# A minibinder for a Bacteroidota SRPBCC family protein

The target is an SRPBCC family protein from Bacteroidota.

Target sequence: MKKTITAKRISKQAVIKLNDNIKNIFPLFGAFEERKWAEGWNPELIYPETEKIEEGTTFRTSPTFDGESDYLWIVTKYSTEKKLVRYLVITDDRFWTITVQCFQIDENNTKAQITYSFTGLNKNGNIQNKKALNNMFSKNLKDWENEINQYLKM

Starting binder: MSLEEVVELLRRLRSMSREELERLIEIAEKEIKENGEDFSENPVDIAEESFSGEETEEEVEKIFEEIEASKLLRKHLEILRSQ

Structure prediction before any mutation:
Amino acid sequence: MKKTITAKRISKQAVIKLNDNIKNIFPLFGAFEERKWAEGWNPELIYPETEKIEEGTTFRTSPTFDGESDYLWIVTKYSTEKKLVRYLVITDDRFWTITVQCFQIDENNTKAQITYSFTGLNKNGNIQNKKALNNMFSKNLKDWENEINQYLKM
Amino acid sequence: MSLEEVVELLRRLRSMSREELERLIEIAEKEIKENGEDFSENPVDIAEESFSGEETEEEVEKIFEEIEASKLLRKHLEILRSQ
């Protein structure tokens, strides 16, 4: 019997409010700037030769779950005009996209929409995606909101 | 290119060593520059609709379209496929 790929896609979105101008907020969602507010975040750059975020920027991070290999990250969209960045993250059992788009609320407040869309490539990947989505969105990314706003006060 | 083929190419891409990835990316960028390809984004690259925050399930086929919107990523997959 021929093996078939059993793939499922699940997604969730959160909206957070950040207490600064959009020009200061949007860069904080770049992979290397996230080190300023996301404790334990340690991306290992592969391309380009310098730490800049552009379409095609490629890096690795350690896996979240035991038994996974390192994650490969590729920036698939980057627009300073649209205040939009999208990442593709690839593992052996699953991959997902992360889209962040920022909107100005007023001079000192910014809304960020963060969307995760997970695709499992097999049964294990589908199970891990549900676990990851539930863990990440249990507080609707309020933890991100708090960490970023705390960083902004420094 | 079929969805199954895209999935297999992504697994190859994930498994490549740092040195292999650096070479692949450099080849892809050089070919894009030499061919004078338009770097305009694919018209399907922006989804402006909001989700309610509820979990949804969708077919994998749409992820293929989003992956194809990046000219650099698309070139990566084409190079891998041709090997």

All structures and outcomes described here are computed predictions, not experimental measurements.

## The end of helix 3

The first candidate makes the change A69->Q at a binder alanine that only grazes target K77. It is predicted to be neutral, so the starting design remains the baseline. The pose shifts and the glutamine brushes target E55 instead, suggesting that neither side chain contributes much.

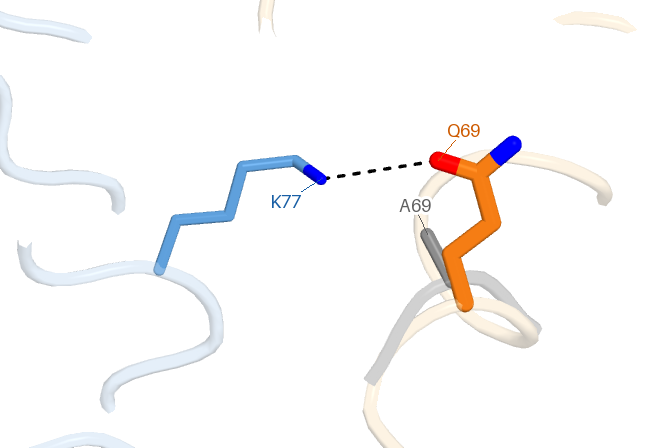
A69->Q beside target K77, with the old side chain in gray, the new one in orange and target residues in blue. Only one of the repeated predictions is pictured each time, with dashes for its possible hydrogen bonds; the discussion ignores those that don't recur across predictions.

## The nonpolar faces of helices 1 and 2

L10->V shortens a helix 1 leucine that rests on target I90 and F95. The candidate underperforms in silico and is dropped. It has no reliable pose to inspect, but valine probably reaches these nonpolar residues less well, and its branching is less suited to a helix.

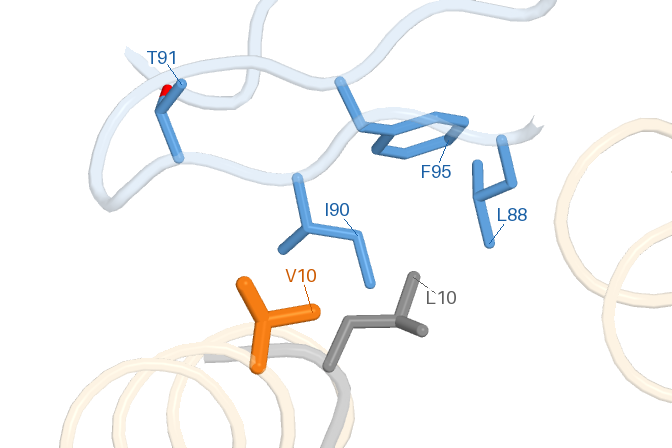
L10->V among target L88, I90, T91 and F95.

L10->Q + R11->P + E58->R alters the same leucine and two polar positions. Binder R11 hydrogen bonds to the backbone of target D92, while binder E58 holds target R9 through a salt bridge and a backbone hydrogen bond. The modelled interface deteriorates sharply, and the binder cannot be placed with confidence. Any of the changes could be responsible: glutamine brings a polar group to a greasy patch, proline disrupts helices, and arginine sets a positive charge against target R9.

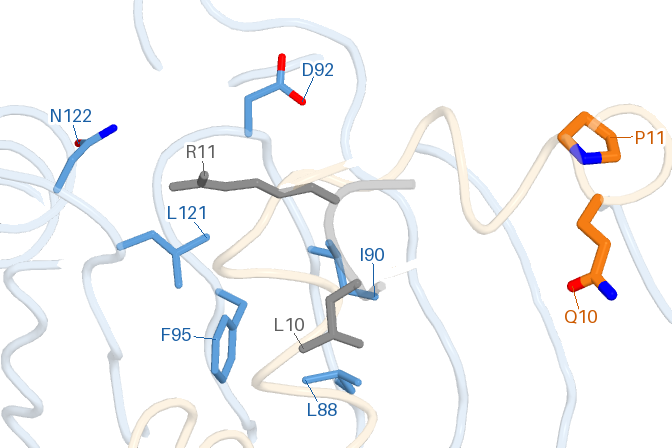
L10->Q + R11->P laid onto the baseline pose, near target I90, D92, F95 and L121.

In helix 2, L21->W replaces a leucine lying against target I46 and L72. This ranks worse than the baseline. No dependable pose emerges, perhaps because a broad, rigid ring does not fit where leucine sits.

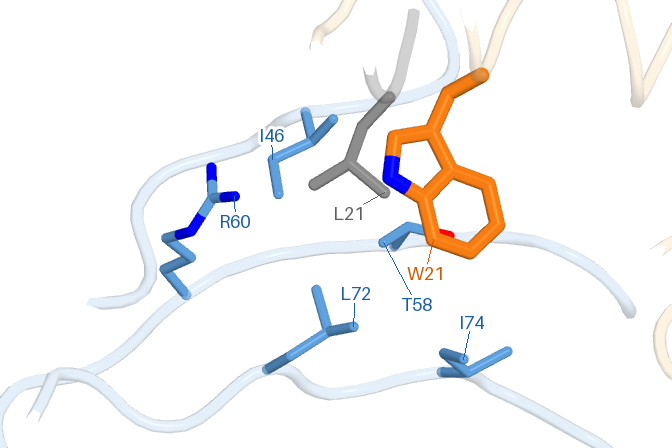
L21->W with target I46, T58, R60, L72 and I74.

## Helix 4 and the loop before helix 3

The binder's own L72, in helix 4, lies on target G56, and L72->V shortens it. The candidate outperforms the starting design in silico and becomes the baseline. Valine touches both target E55 and G56, and elsewhere binder E58 gains packing against target R9. Since glycine has no side chain, a compact partner may let the helix settle closer to the target's backbone.

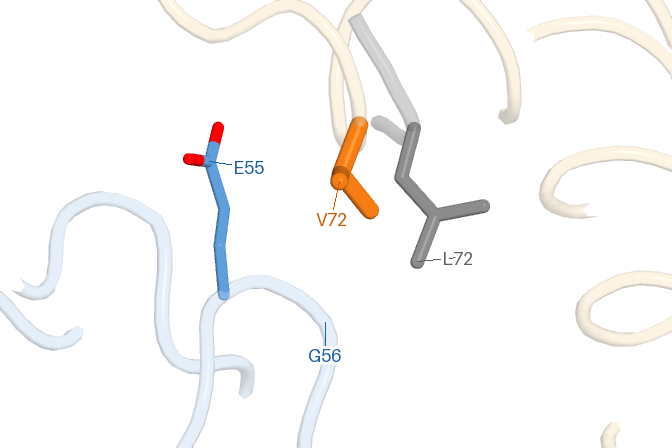
Binder L72->V against target E55 and G56.

E55->L removes a binder loop glutamate that, in this baseline, forms a salt bridge with target K130. The modelled interface improves, and the change is carried forward. In a shifted pose, the leucine lies along target A7, K8 and R9, and binder E59 also meets R9. Binder T56 and E58 lose their backbone hydrogen bonds to target S11 and R9, and binder E57 leaves target I10. The trade may pay because the alanine and the carbon stems of lysine and arginine offer leucine a nonpolar surface.

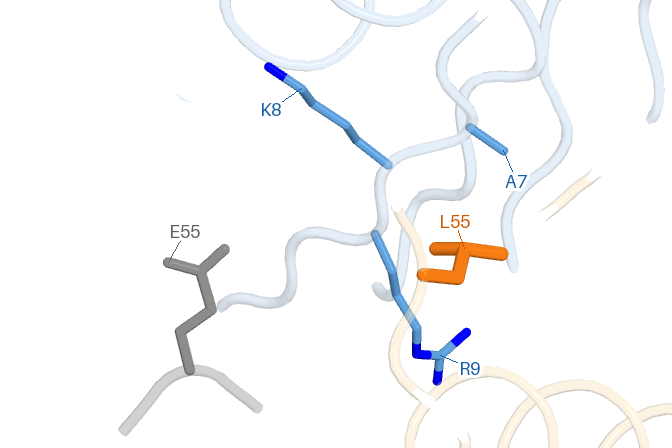
Binder E55->L near target A7, K8 and R9, with the old binder laid onto the new pose.

## The arginines of helices 1 and 2

R18->P replaces a helix 2 arginine that forms a salt bridge with target E44, hydrogen bonds to the backbone of target L45 and leans on target I46. It is predicted to be strongly deleterious, and the baseline stands. The pose is uncertain, but proline can make neither polar interaction and might also disturb the local backbone.

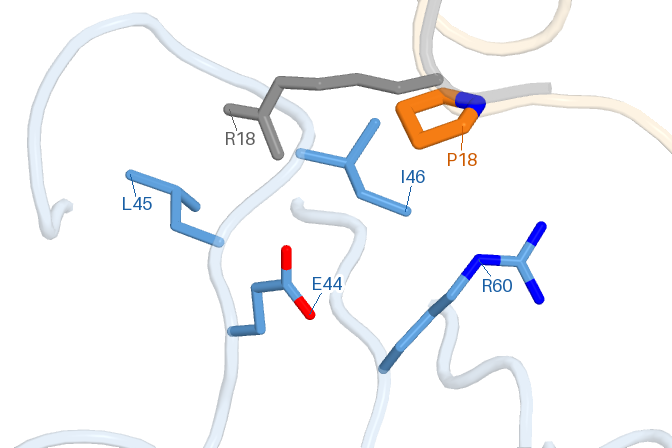
R18->P beside target E44, L45, I46 and R60.

R11->V + R18->G takes away that same arginine along with the one bonded to the backbone of target D92. The pair ranks far worse and yields no trustworthy pose. Losing both polar anchors is a plausible cause, as is lower helix stability. The result fits an important role for binder R18, though it does not separate the two changes.

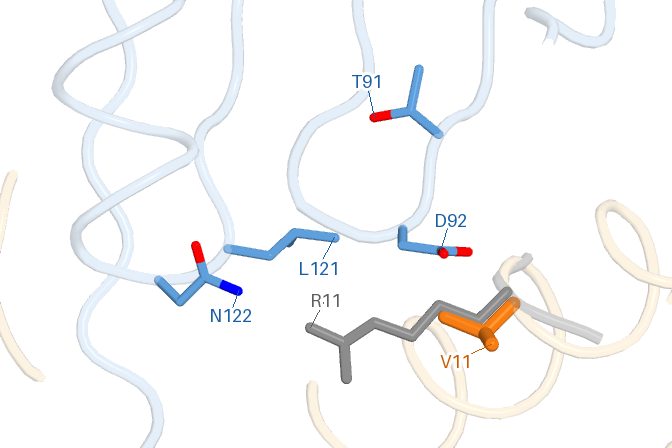
R11->V near target T91, D92, L121 and N122.

## Contacts across the target's strands

S70->Y enlarges a serine in the binder loop before helix 4. That serine hydrogen bonds to target E55 and nestles against target T76, bonding to its backbone too. The candidate underperforms by a wide margin in silico. Its placement is unresolved, but tyrosine is probably too bulky here and carries its hydroxyl too far out to preserve those bonds.

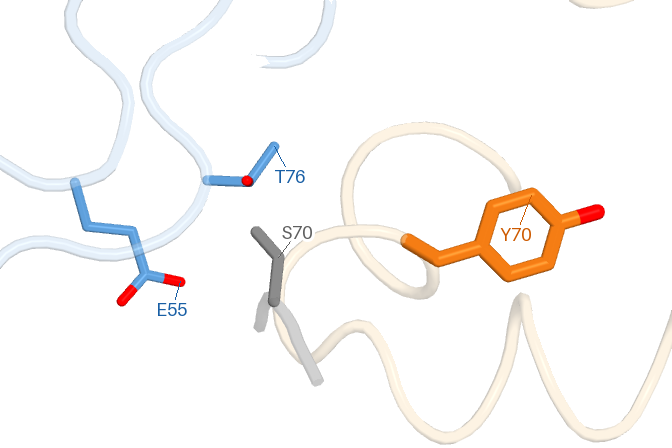
S70->Y laid onto the baseline pose, beside target E55 and T76.

E66->G strips the side chain from a helix 3 glutamate that pairs with target R9 and touches target T97. The modelled interface deteriorates. Glycine makes no stable contact, and as the pose shifts, binder E59 leaves target R9 while binder I67 reaches target F95. The lost salt bridge and a more flexible helix could both contribute.

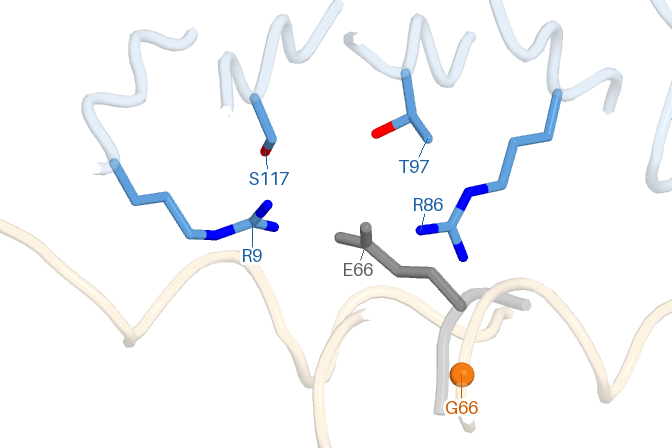
E66->G with target R9, R86, T97 and S117.

L21->F puts another aromatic in place of the binder leucine on target I46 and L72. It ranks far worse than the baseline, with no convincing pose. Phenylalanine is smaller than tryptophan, yet its setback is larger, albeit against a different baseline. Shape may therefore matter more than volume, with leucine fitting where flat rings do not.

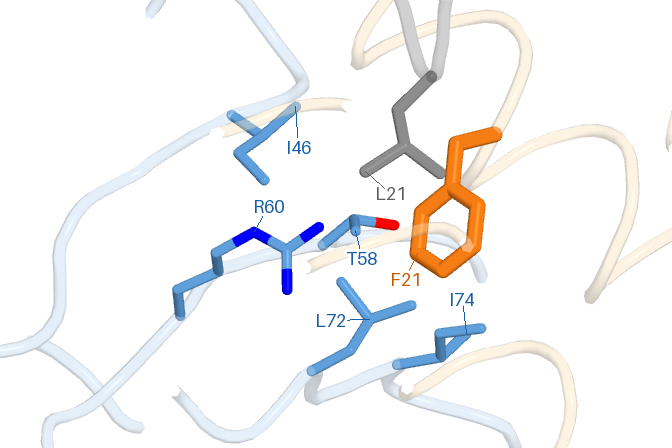
L21->F laid onto the baseline pose, among target I46, T58, R60, L72 and I74.

L13->M + I63->E spans helices 1 and 3. Binder L13 only skims target R60, L72, I74 and I90, whereas binder I63 sits against target R9 and F95. Together the changes are predicted to be highly deleterious, and the pose becomes unreliable. Burying a carboxylate against target F95 seems the likelier problem, even with an arginine nearby, but the methionine cannot be ruled out.

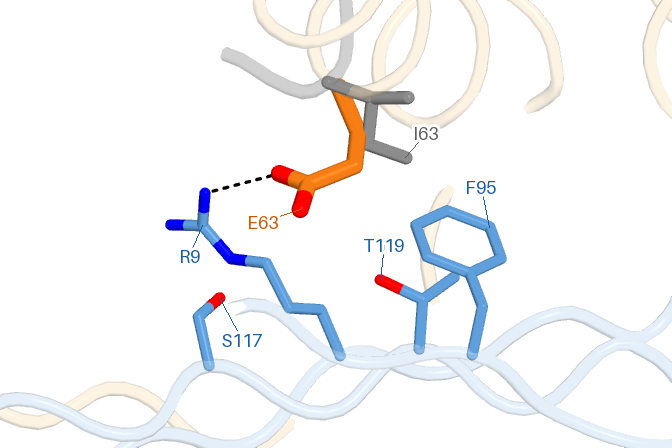
I63->E near target R9, F95, S117 and T119.

E66->D keeps the charge that faces target R9 and T97 but shortens the side chain by one carbon. This underperforms in silico, so glutamate stays. Aspartate retains both contacts and adds a salt bridge to target R86. Elsewhere, binder L13 gains target L72 and binder I63 gains target T119, while binder R18 loses its packing on target I46. These contacts do not readily explain the result. Aspartate and glycine both favor helices less than glutamate does, which could account for both outcomes at this position.

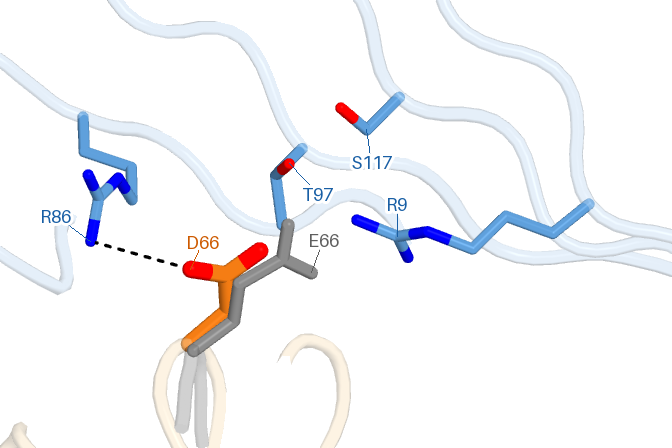
E66->D with target R9, R86, T97 and S117.

## The start of helix 1 and the interface rim

L3->F + E59->D changes a helix 1 leucine with no persistent target contact and a helix 3 glutamate resting on target R9. The pair ranks better and becomes the baseline. Phenylalanine reaches target A7, and aspartate stays on R9. The pose shifts, bringing binder K71 against target E55 and binder L73 against target T76, while binder E66 loses its packing on target T97. The ring may usefully extend the nonpolar face of helix 1, but neither change is tested alone.

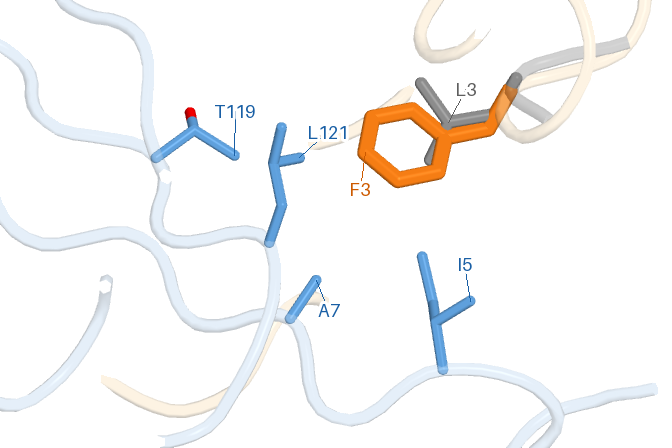
L3->F near target I5, A7, T119 and L121.

In V6->F + E68->L + H76->L, binder V6 and E68 have no lasting contact with the target, and binder H76 just brushes target I74. The combination is predicted to be beneficial, and all three changes enter the baseline. Binder F6 now meets target F95, and binder F3 moves there from target A7. Binder L68 still makes no steady contact, and L76 only grazes target I74.

Elsewhere, binder E22 and E66 gain packing on target I46 and R86, respectively, while binder L13 and L21 lose theirs on target I90 and L72. An aromatic cluster around target F95 is an appealing explanation, although the two new leucines could also help, for example by stabilizing their helices.

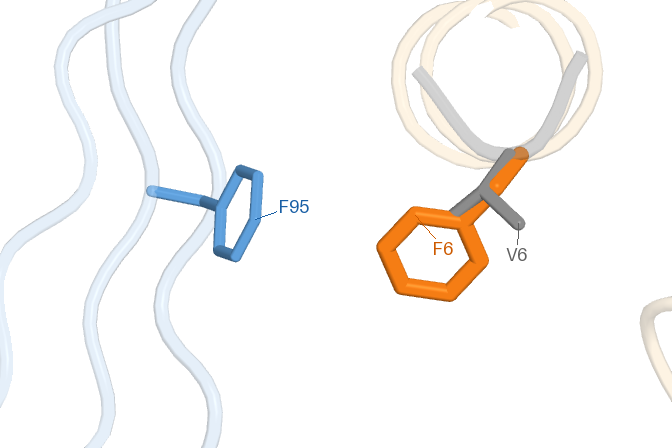
V6->F beside target F95.

D45->E lengthens a binder loop aspartate that lightly touches target L84, R86 and Q101. The modelled interface is about as good as before, and the change is not kept. Glutamate finds no stable partner, although binder L21 regains target L72 and the backbone of binder E66 hydrogen bonds to target R86. The length of this acidic side chain appears to matter little.

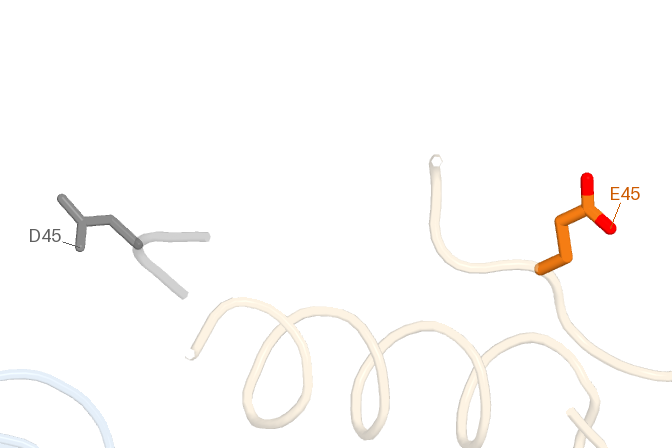
D45->E with the old binder laid onto the new pose and no target residue close enough to draw.

## The interface as a whole

The best design carries L3->F + V6->F + E55->L + E59->D + E68->L + L72->V + H76->L. It ranks far better than the start, and its interface is predicted with confidence.

Its sequence: MSFEEFVELLRRLRSMSREELERLIEIAEKEIKENGEDFSENPVDIAEESFSGELTEEDVEKIFEEILASKVLRKLLEILRSQ

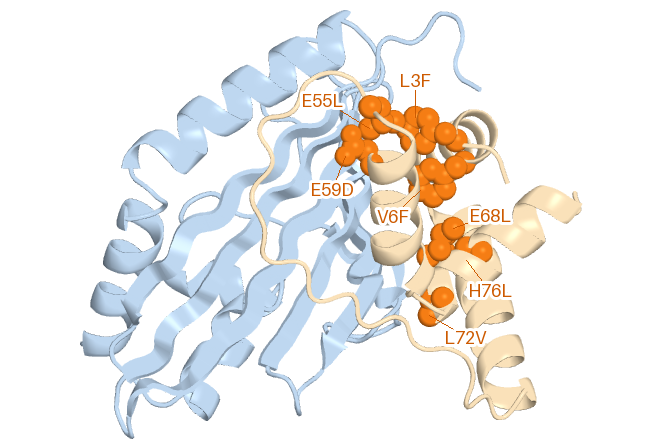
The whole final complex, with the target pale blue, the binder pale orange and side chains that differ from the start as orange spheres.

The predictions favor nonpolar cover over target I90, F95 and L121. Binder L10, I63 and I67 supply it along with V7 and the rings of F3 and F6, though each ring arrived together with other changes. Leucine is preferred to valine at binder position 10, and to either aromatic tried at position 21, over target I46.

Around this surface, the favored design keeps long charged side chains: binder R11 and R14 at target D92, binder R18 at target E44, and binder E66 at target R9 and R86. Compact residues suit the region of target E55, G56 and T76, with serine at binder position 70 and valine at 72. Leucine at binder position 55 lies on target A7 and R9, in a loop that pairs its backbone with the target's.

The predictions argue against aromatic rings at binder positions 21 and 70, shorter side chains at 10 and 66, and giving up the arginine at 18. Polar replacements at 10 or 63 and loss of the arginine at 11 also look risky, though that evidence comes only from combined changes.